# Antibody contacts with a molybdopterin synthase sulfur carrier subunit

The target was the sulfur carrier subunit of molybdopterin synthase from Alphaproteobacteria, and the binder was an antibody Fv.

Target sequence: MIIKYFAWIKNITEIEEEIINDVKITDINKLKKVLSKRYPKLKKYLQKNEMIQIAINLKYTRDNKPIKPKDEIALFPPVSGG

Starting antibody: VH: QVQLVQSGAEVKKPGSSVKVSCKASGGSLKHNILSWVRQAPGQGLEWMGWISVYKRKTNYAQKFQGRVIITADESSNTAYMELNSLKSEDTAVYYCAKAIIIVPFEDVDNFYLLIHIWGQGTMVTVSS VL: DIVLTQTPLSLPVSLGDQASISCRSSQSLLDPAGDSMLHWYLQKPGQSPKLLIYKADTRKSGVPDRFSGSGSGTDFTLKISRVEAEDLGVYFCSQSLPDHVITFGAGTKLELK

Here is the predicted structure of the unmutated complex.
Amino acid sequence: MIIKYFAWIKNITEIEEEIINDVKITDINKLKKVLSKRYPKLKKYLQKNEMIQIAINLKYTRDNKPIKPKDEIALFPPVSGG
Amino acid sequence: QVQLVQSGAEVKKPGSSVKVSCKASGGSLKHNILSWVRQAPGQGLEWMGWISVYKRKTNYAQKFQGRVIITADESSNTAYMELNSLKSEDTAVYYCAKAIIIVPFEDVDNFYLLIHIWGQGTMVTVSS
Amino acid sequence: DIVLTQTPLSLPVSLGDQASISCRSSQSLLDPAGDSMLHWYLQKPGQSPKLLIYKADTRKSGVPDRFSGSGSGTDFTLKISRVEAEDLGVYFCSQSLPDHVITFGAGTKLELK
């Protein structure tokens, strides 16, 4: 899946976009676990939905939605510009 | 998305140098990897090297080692490719392009580059 | 360097034909996870290249379903099920294994008969 990082999140990831090749990432909660291991400084923000918003293929979600291997995932701060 | 706009066409004499610029918009060079690729008229694509600002690293194809210098200026959000000691066979369109990292199974120590978004190209003609 | 050999170099077609383009690598492009790091680009006349397919079989977002990639390791194929006018141009395969120079095939020109 393609993952895009926006705003201050890029300061932690240091890259704005990457492809993660992991078929075990089948939902948002599993994605959060993988990203918390890859970027430890992101972990505390991923545990709180108010700090990082997630979109799958340009569609916002607060639920533990399924993720497909070819999905595009966006991580960004709350809409008001953070 | 990052968009890449390159400097205009240049005509150069053999033995001189050229410096092609590549301005990024819609994203920062700091968070991207840029690659340079050239294409001689009517021919295929030839990779020259890449730059990563966040890794503070460049990598050059052996063919161009010692002749090419790839740099970036974060303040102007612009990358540069300088090719020295020009010959007529250096006549080509020069592209800058954004690359994406491919990471297998959370393995951050082993990654692949995918050249994704290309600039419009810069024609460099080397002639007497 | 890893050499990519494309066949054919020129592929004349009529609109609506199926087209098939081959790319062979001088060495395996498999990563440890079993993915092949072979990518396909289209360069239309007067334009810069555009990514079509990455990792052998994954279409980039916005690429039509008539494009499909297949193959693994050293042998790869790009197929176009029904050629349209906007598909004409030169198709390149490329590899991007770590610690290797990124290389491209010589290209296959898809052109009208």

The site centred on the target loop and strand from Glu14 to Val23, flanked by helical residues including Lys10 and Arg38. Numbering is sequential along each chain and follows no antibody scheme. All structures and binding effects were computed, and none was checked by experiment. Each mutant was compared with its parent, the best design up to that point.

## The heavy-chain loops along the target strand

The first mutant carried heavy-chain A99V+F105M in CDR-H3. Ala99 had no lasting target contact, while Phe105 lay against target Asp22 and shared a backbone hydrogen bond with Asn21. The pair was expected to help and became the parent. Val99 still made no regular contact, and Met105 kept only the packing, so the contacts did not explain the gain.

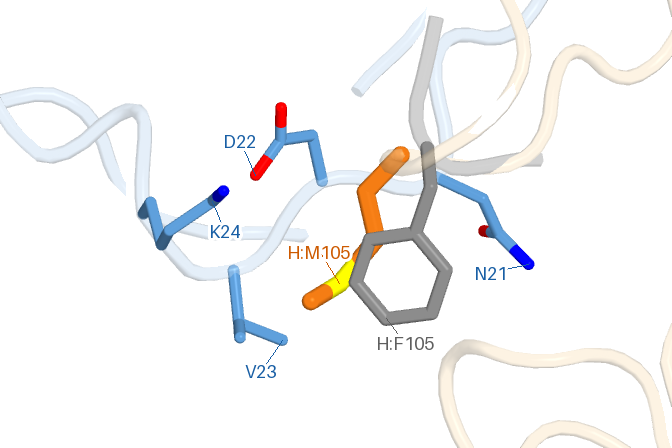
Heavy-chain F105M beside target Asn21 to Lys24, with the old side chain gray, the new one orange and target residues blue. The close-ups each come from a single predicted structure, whose polar contacts are dashed; the discussion ignores those that don't recur across predictions.

Heavy-chain Y54A+I101L changed a CDR-H2 tyrosine resting on target Glu14 and Ile15, and a CDR-H3 isoleucine touching Ile15 and Glu18. This mutant was inferior by the score. Ala54 reached only Glu14, and Leu101 retained just its backbone bond to target Ile19. Poorer burial of Ile15 was a plausible cause, although heavy-chain Ile33 now touched it.

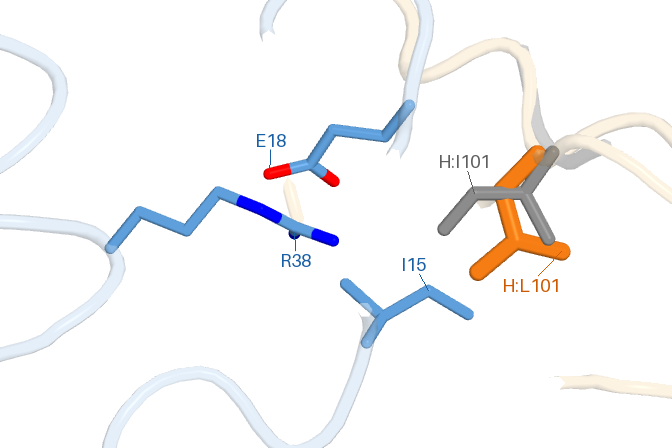
Heavy-chain I101L with target Ile15, Glu18 and Arg38.

In heavy-chain H31K+Y54A, the same tyrosine mutation accompanied a change in CDR-H1, where His31 contacted target Lys10 and Glu14 to Glu16 and hydrogen-bonded to the Lys10 and Glu14 backbones. A weaker binder was expected. Lys31 exchanged those two bonds for one to target Asn11, and Ala54 again lost Ile15. Either loss could have mattered.

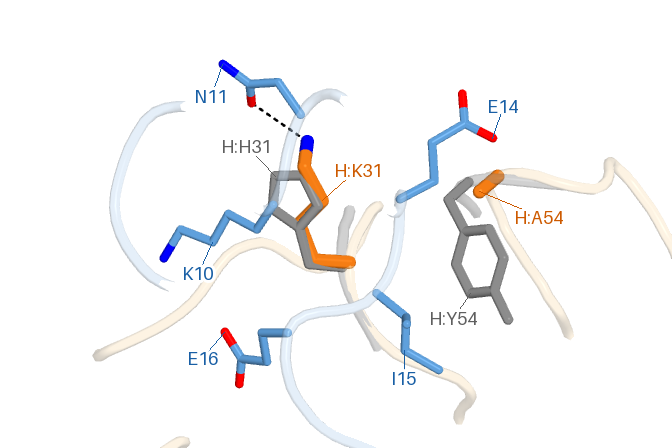
Heavy-chain H31K+Y54A with target Lys10, Asn11 and Glu14 to Glu16.

Heavy-chain N32T+Y54H replaced the tyrosine with a smaller ring and altered Asn32, which hydrogen-bonded to target Glu16. The combination was expected to hurt. Thr32 touched Glu16 without bonding to it, and neither His54 nor heavy-chain Ile101 packed against target Ile15, suggesting that both polar and nonpolar fit had suffered.

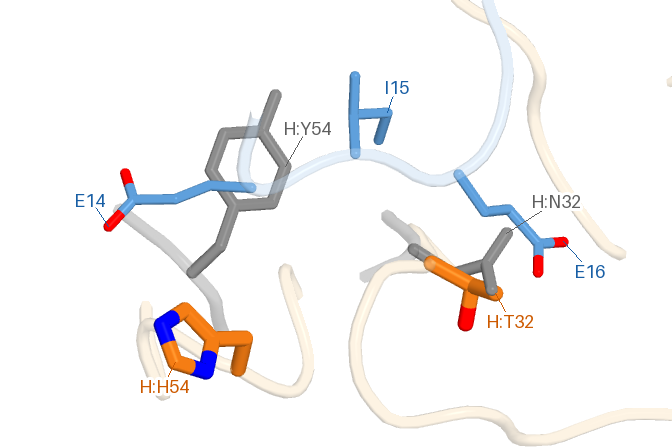
Heavy-chain N32T+Y54H with target Glu14, Ile15 and Glu16.

Heavy-chain Y54A+M105E removed the tyrosine ring and placed an acid where methionine touched target Asp22. By the score it was about level with the parent, which was retained. Ala54 lost target Ile15, whereas Glu105, despite the like charge of Asp22, formed a salt bridge with target Lys24 and a backbone bond with Asn21. These gains may have offset the missing ring.

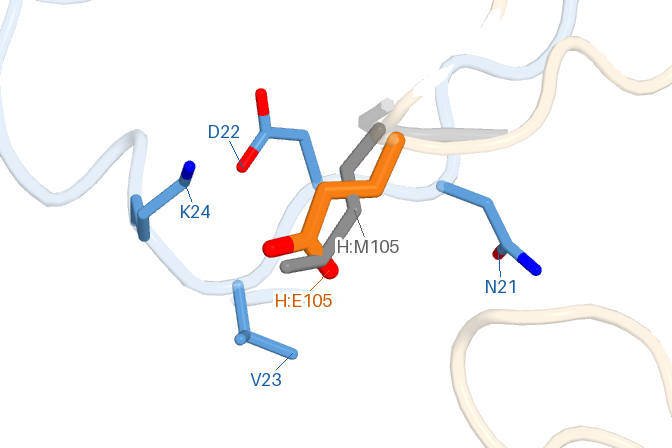
Heavy-chain M105E with target Asn21 to Lys24.

Heavy-chain K30R+P104S involved residues that only grazed target Glu14 and Asn21, respectively. Little change in binding was expected, and the parent stayed. Both replacements remained peripheral, and a new salt bridge from heavy-chain Lys55 to target Glu14 brought no evident net benefit.

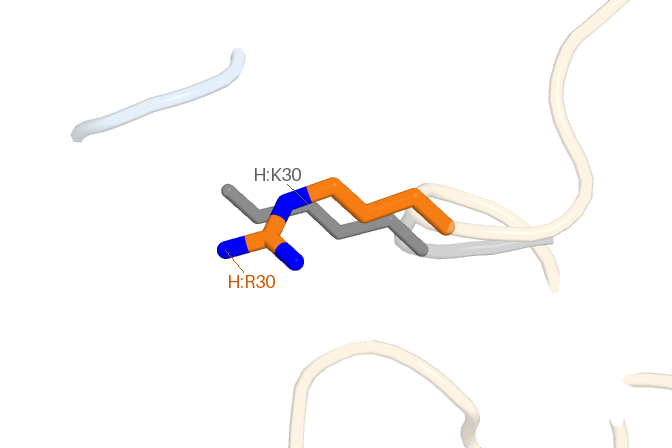
Heavy-chain K30R, with no target residue near enough to draw.

Heavy-chain H31L+Y54S returned to the two rings contacting target Glu14 and Ile15. The result was inferior by the score. Leu31 kept some packing but no hydrogen bonds, and Ser54 scarcely reached Glu14. The inability of a leucine side chain to bond to the target backbone probably contributed.

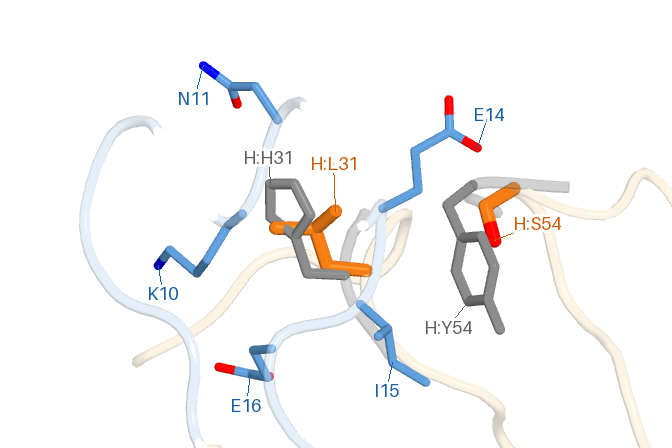
Heavy-chain H31L+Y54S with target Lys10, Asn11 and Glu14 to Glu16.

## Where CDR-H3 and the light chain meet the target

Heavy-chain I101T + light-chain Y54R altered the isoleucine against target Ile15 and Glu18 and a framework tyrosine against Ile19. This was expected to be a weaker binder. Thr101 kept only its backbone bond, and Arg54 contacted target Ile2 instead of Ile19. The more polar side chains apparently covered this hydrophobic surface less well.

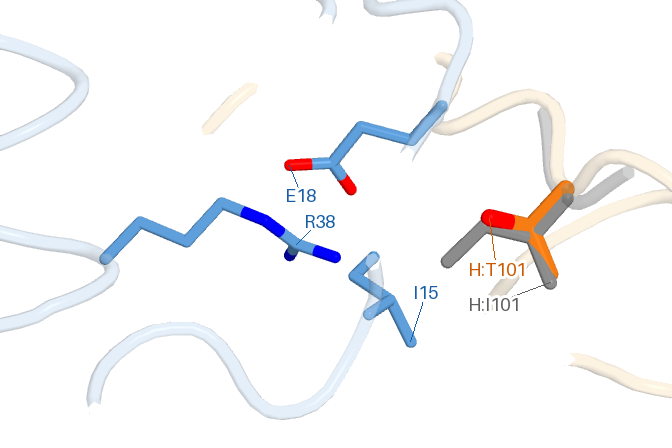
Heavy-chain I101T with target Ile15, Glu18 and Arg38.

Next came heavy-chain I100L + light-chain A33Q. Ile100 lay along target Glu17 to Ile19, while Ala33 in CDR-L1 merely brushed Asn21. The mutant was superior by the score, and both mutations were carried forward. Leu100 gave up Glu18, but Gln33 hydrogen-bonded to the target backbone at Asn21 and Val23. The reach of its amide offered a likely explanation, though neither mutation was tested alone.

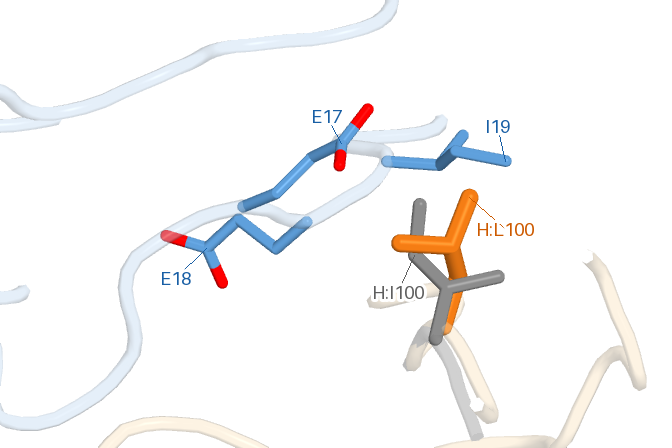
Heavy-chain I100L with target Glu17, Glu18 and Ile19.

Light-chain D35S+M37L changed two CDR-L1 residues near target Asn21, which Asp35 hydrogen-bonded and Met37 hardly touched. Expected to be a stronger binder, this mutant became the parent. Ser35 preserved the bond and Leu37 made no persistent contact, while light-chain Gln33 lost its bond to the Asn21 backbone. A neutral hydroxyl may be easier to bury than a carboxylate, but the contacts alone did not account for the gain.

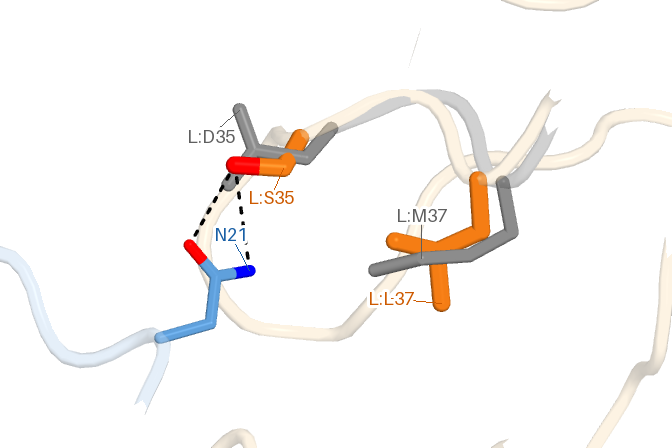
Light-chain D35S+M37L with target Asn21.

## CDR-H3 and its neighbouring loops

Heavy-chain K98H+E106Q replaced a lysine salt-bridged to target Glu17 and a glutamate lying against Lys37 and Arg38, close to acidic Asp22. The mutations were expected to hurt. His98 barely reached Glu17, and Gln106 had no stable contact. Any relief of repulsion from Asp22 seemed to be outweighed by the lost salt bridge and helix packing.

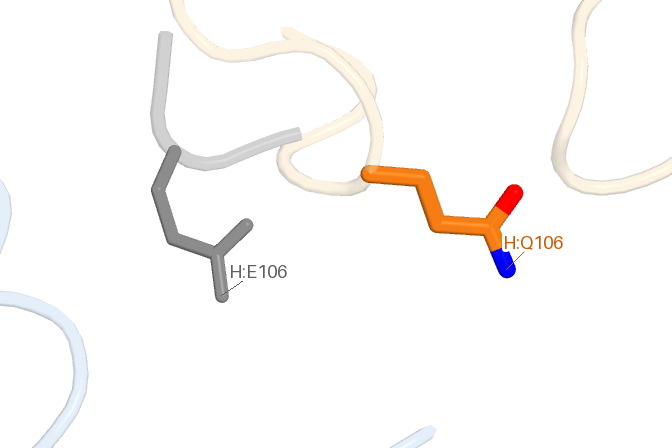
Heavy-chain E106Q, with the parent overlaid on the new pose and no target residue near enough to draw.

In heavy-chain I101L+V108P, the original residues touched target Ile15 and Glu18, and Arg38, respectively. The mutant proved inferior by the score. Leu101 held Ile15 this time but lost Glu18, as in every substitution at this position, and Pro108 only skimmed Arg38. The β-branched originals may have fitted these surfaces more closely.

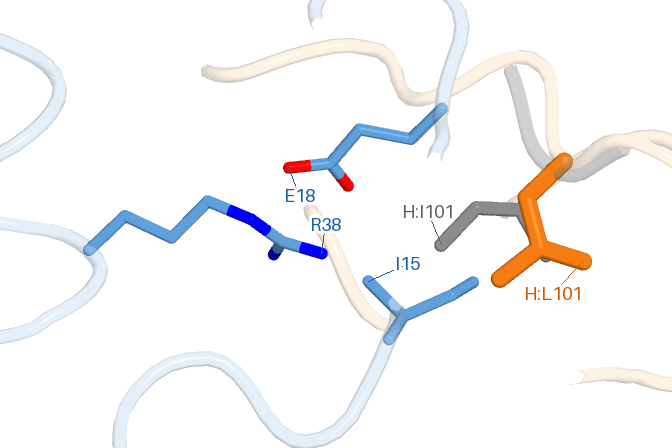
Heavy-chain I101L with target Ile15, Glu18 and Arg38.

Heavy-chain H31L + light-chain L37M exchanged the histidine bonded to the backbones of target Glu14 and Glu16, and restored methionine where leucine had no regular contact. A much weaker binder was expected. Met37 only grazed target Asn21, while Leu31 kept all its packing partners but lost both bonds, and heavy-chain Tyr54 lost target Ile15. Packing alone therefore appeared insufficient at heavy-chain position 31.

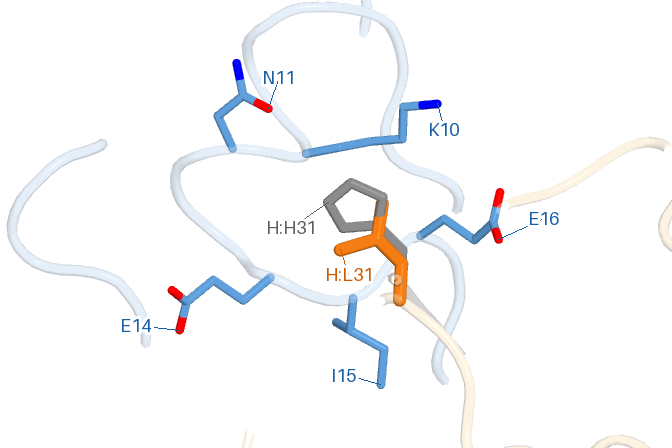
Heavy-chain H31L with target Lys10, Asn11 and Glu14 to Glu16.

Heavy-chain H31L+H116D combined the same histidine mutation with one at a residue marginally touching target Glu17. It was far inferior by the score. Leu31 again lacked hydrogen bonds, and heavy-chain Asn32, Tyr54 and Leu100 each lost packing. Asp116 brought a negative charge close to Glu17, possibly compounding the damage.

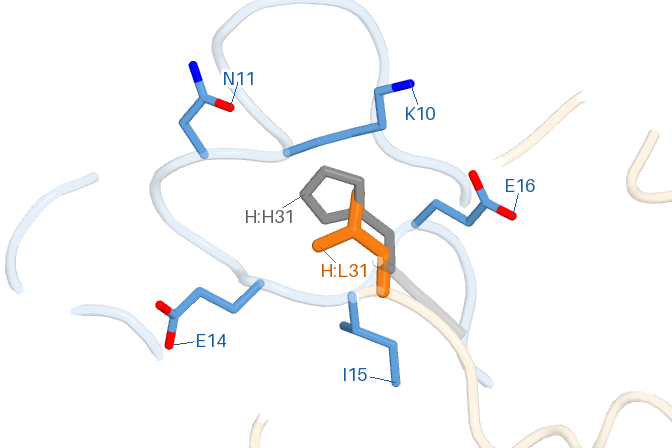
Heavy-chain H31L beside target Lys10, Asn11 and Glu14 to Glu16.

Heavy-chain V108Q + light-chain Q33Y changed the valine on target Arg38 and the glutamine that touched Asp22 and bonded to the Val23 backbone. The pair was expected to hurt greatly. Although Gln108 gained hydrogen bonds with Arg38, Tyr33 made no lasting contact and light-chain Asp31 lost its bond to target Asn21. Disruption of CDR-L1 was the likelier cause.

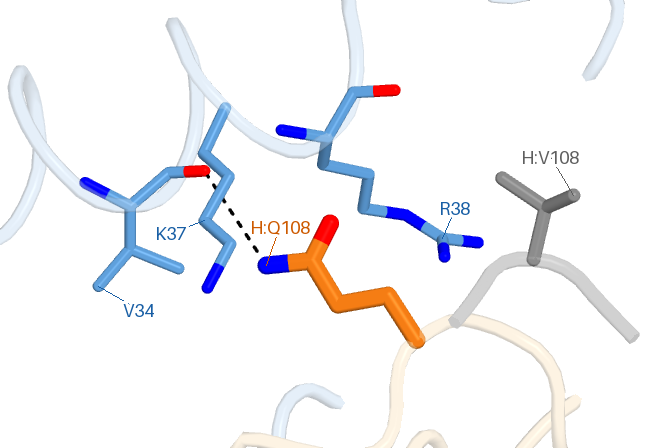
Heavy-chain V108Q with target Val34, Lys37 and Arg38, the parent overlaid on the new pose.

Heavy-chain S28R+L114K introduced positive charges at residues that lightly touched target Glu16 and Ile19, respectively. This mutant was expected to be a far weaker binder. It could not be placed reliably on the target, so no contacts were available to explain the decline.

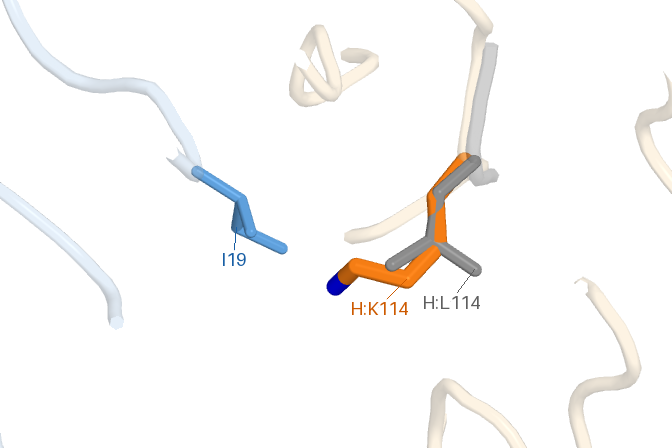
Heavy-chain L114K with target Ile19.

## The interface as a whole

The best design carried heavy-chain A99V+I100L+F105M and light-chain A33Q+D35S+M37L. It was expected to be a much stronger binder than the starting antibody, and its interface was predicted with moderate confidence.

Final antibody: VH: QVQLVQSGAEVKKPGSSVKVSCKASGGSLKHNILSWVRQAPGQGLEWMGWISVYKRKTNYAQKFQGRVIITADESSNTAYMELNSLKSEDTAVYYCAKVLIIVPMEDVDNFYLLIHIWGQGTMVTVSS VL: DIVLTQTPLSLPVSLGDQASISCRSSQSLLDPQGSSLLHWYLQKPGQSPKLLIYKADTRKSGVPDRFSGSGSGTDFTLKISRVEAEDLGVYFCSQSLPDHVITFGAGTKLELK

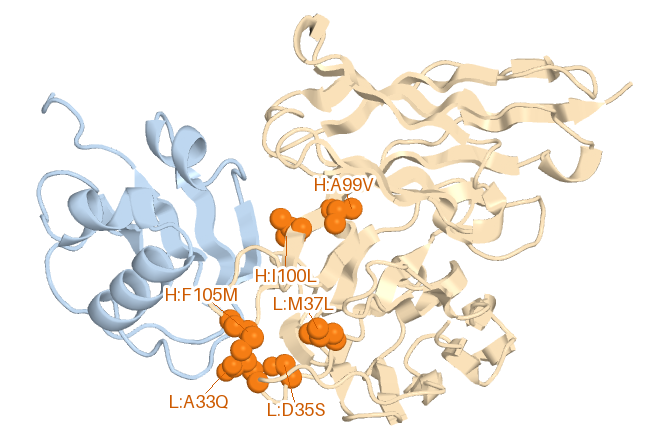
The final complex, with the target pale blue, the binder pale orange and side chains differing from the start as orange spheres.

The predictions favored a CDR-H3 paired with the backbone of target Ile19 and Asn21 through heavy-chain Ile101 and Val103. Nonpolar and aromatic side chains surrounded this pairing, with heavy-chain Tyr54 and Ile101 on target Ile15, and heavy-chain Leu100 and Ile102 and light-chain Tyr54 on Ile19. Heavy-chain Lys98 supplied a positive charge for target Glu17, while heavy-chain Glu106 and Val108 met the helix at Arg38.

At both ends of the strand, the predictions favored hydrogen-bonding side chains: heavy-chain His31 and Asn32 toward target Glu14 and Glu16, and neutral light-chain Gln33 and Ser35 toward Val23 and Asn21. They argued against replacing heavy-chain His31 or Ile101, shrinking heavy-chain Tyr54 without compensation, putting a bulky ring at light-chain position 33, or adding an acid beside target Glu17. Because mutations were made in pairs, these preferences for individual positions remained inferences.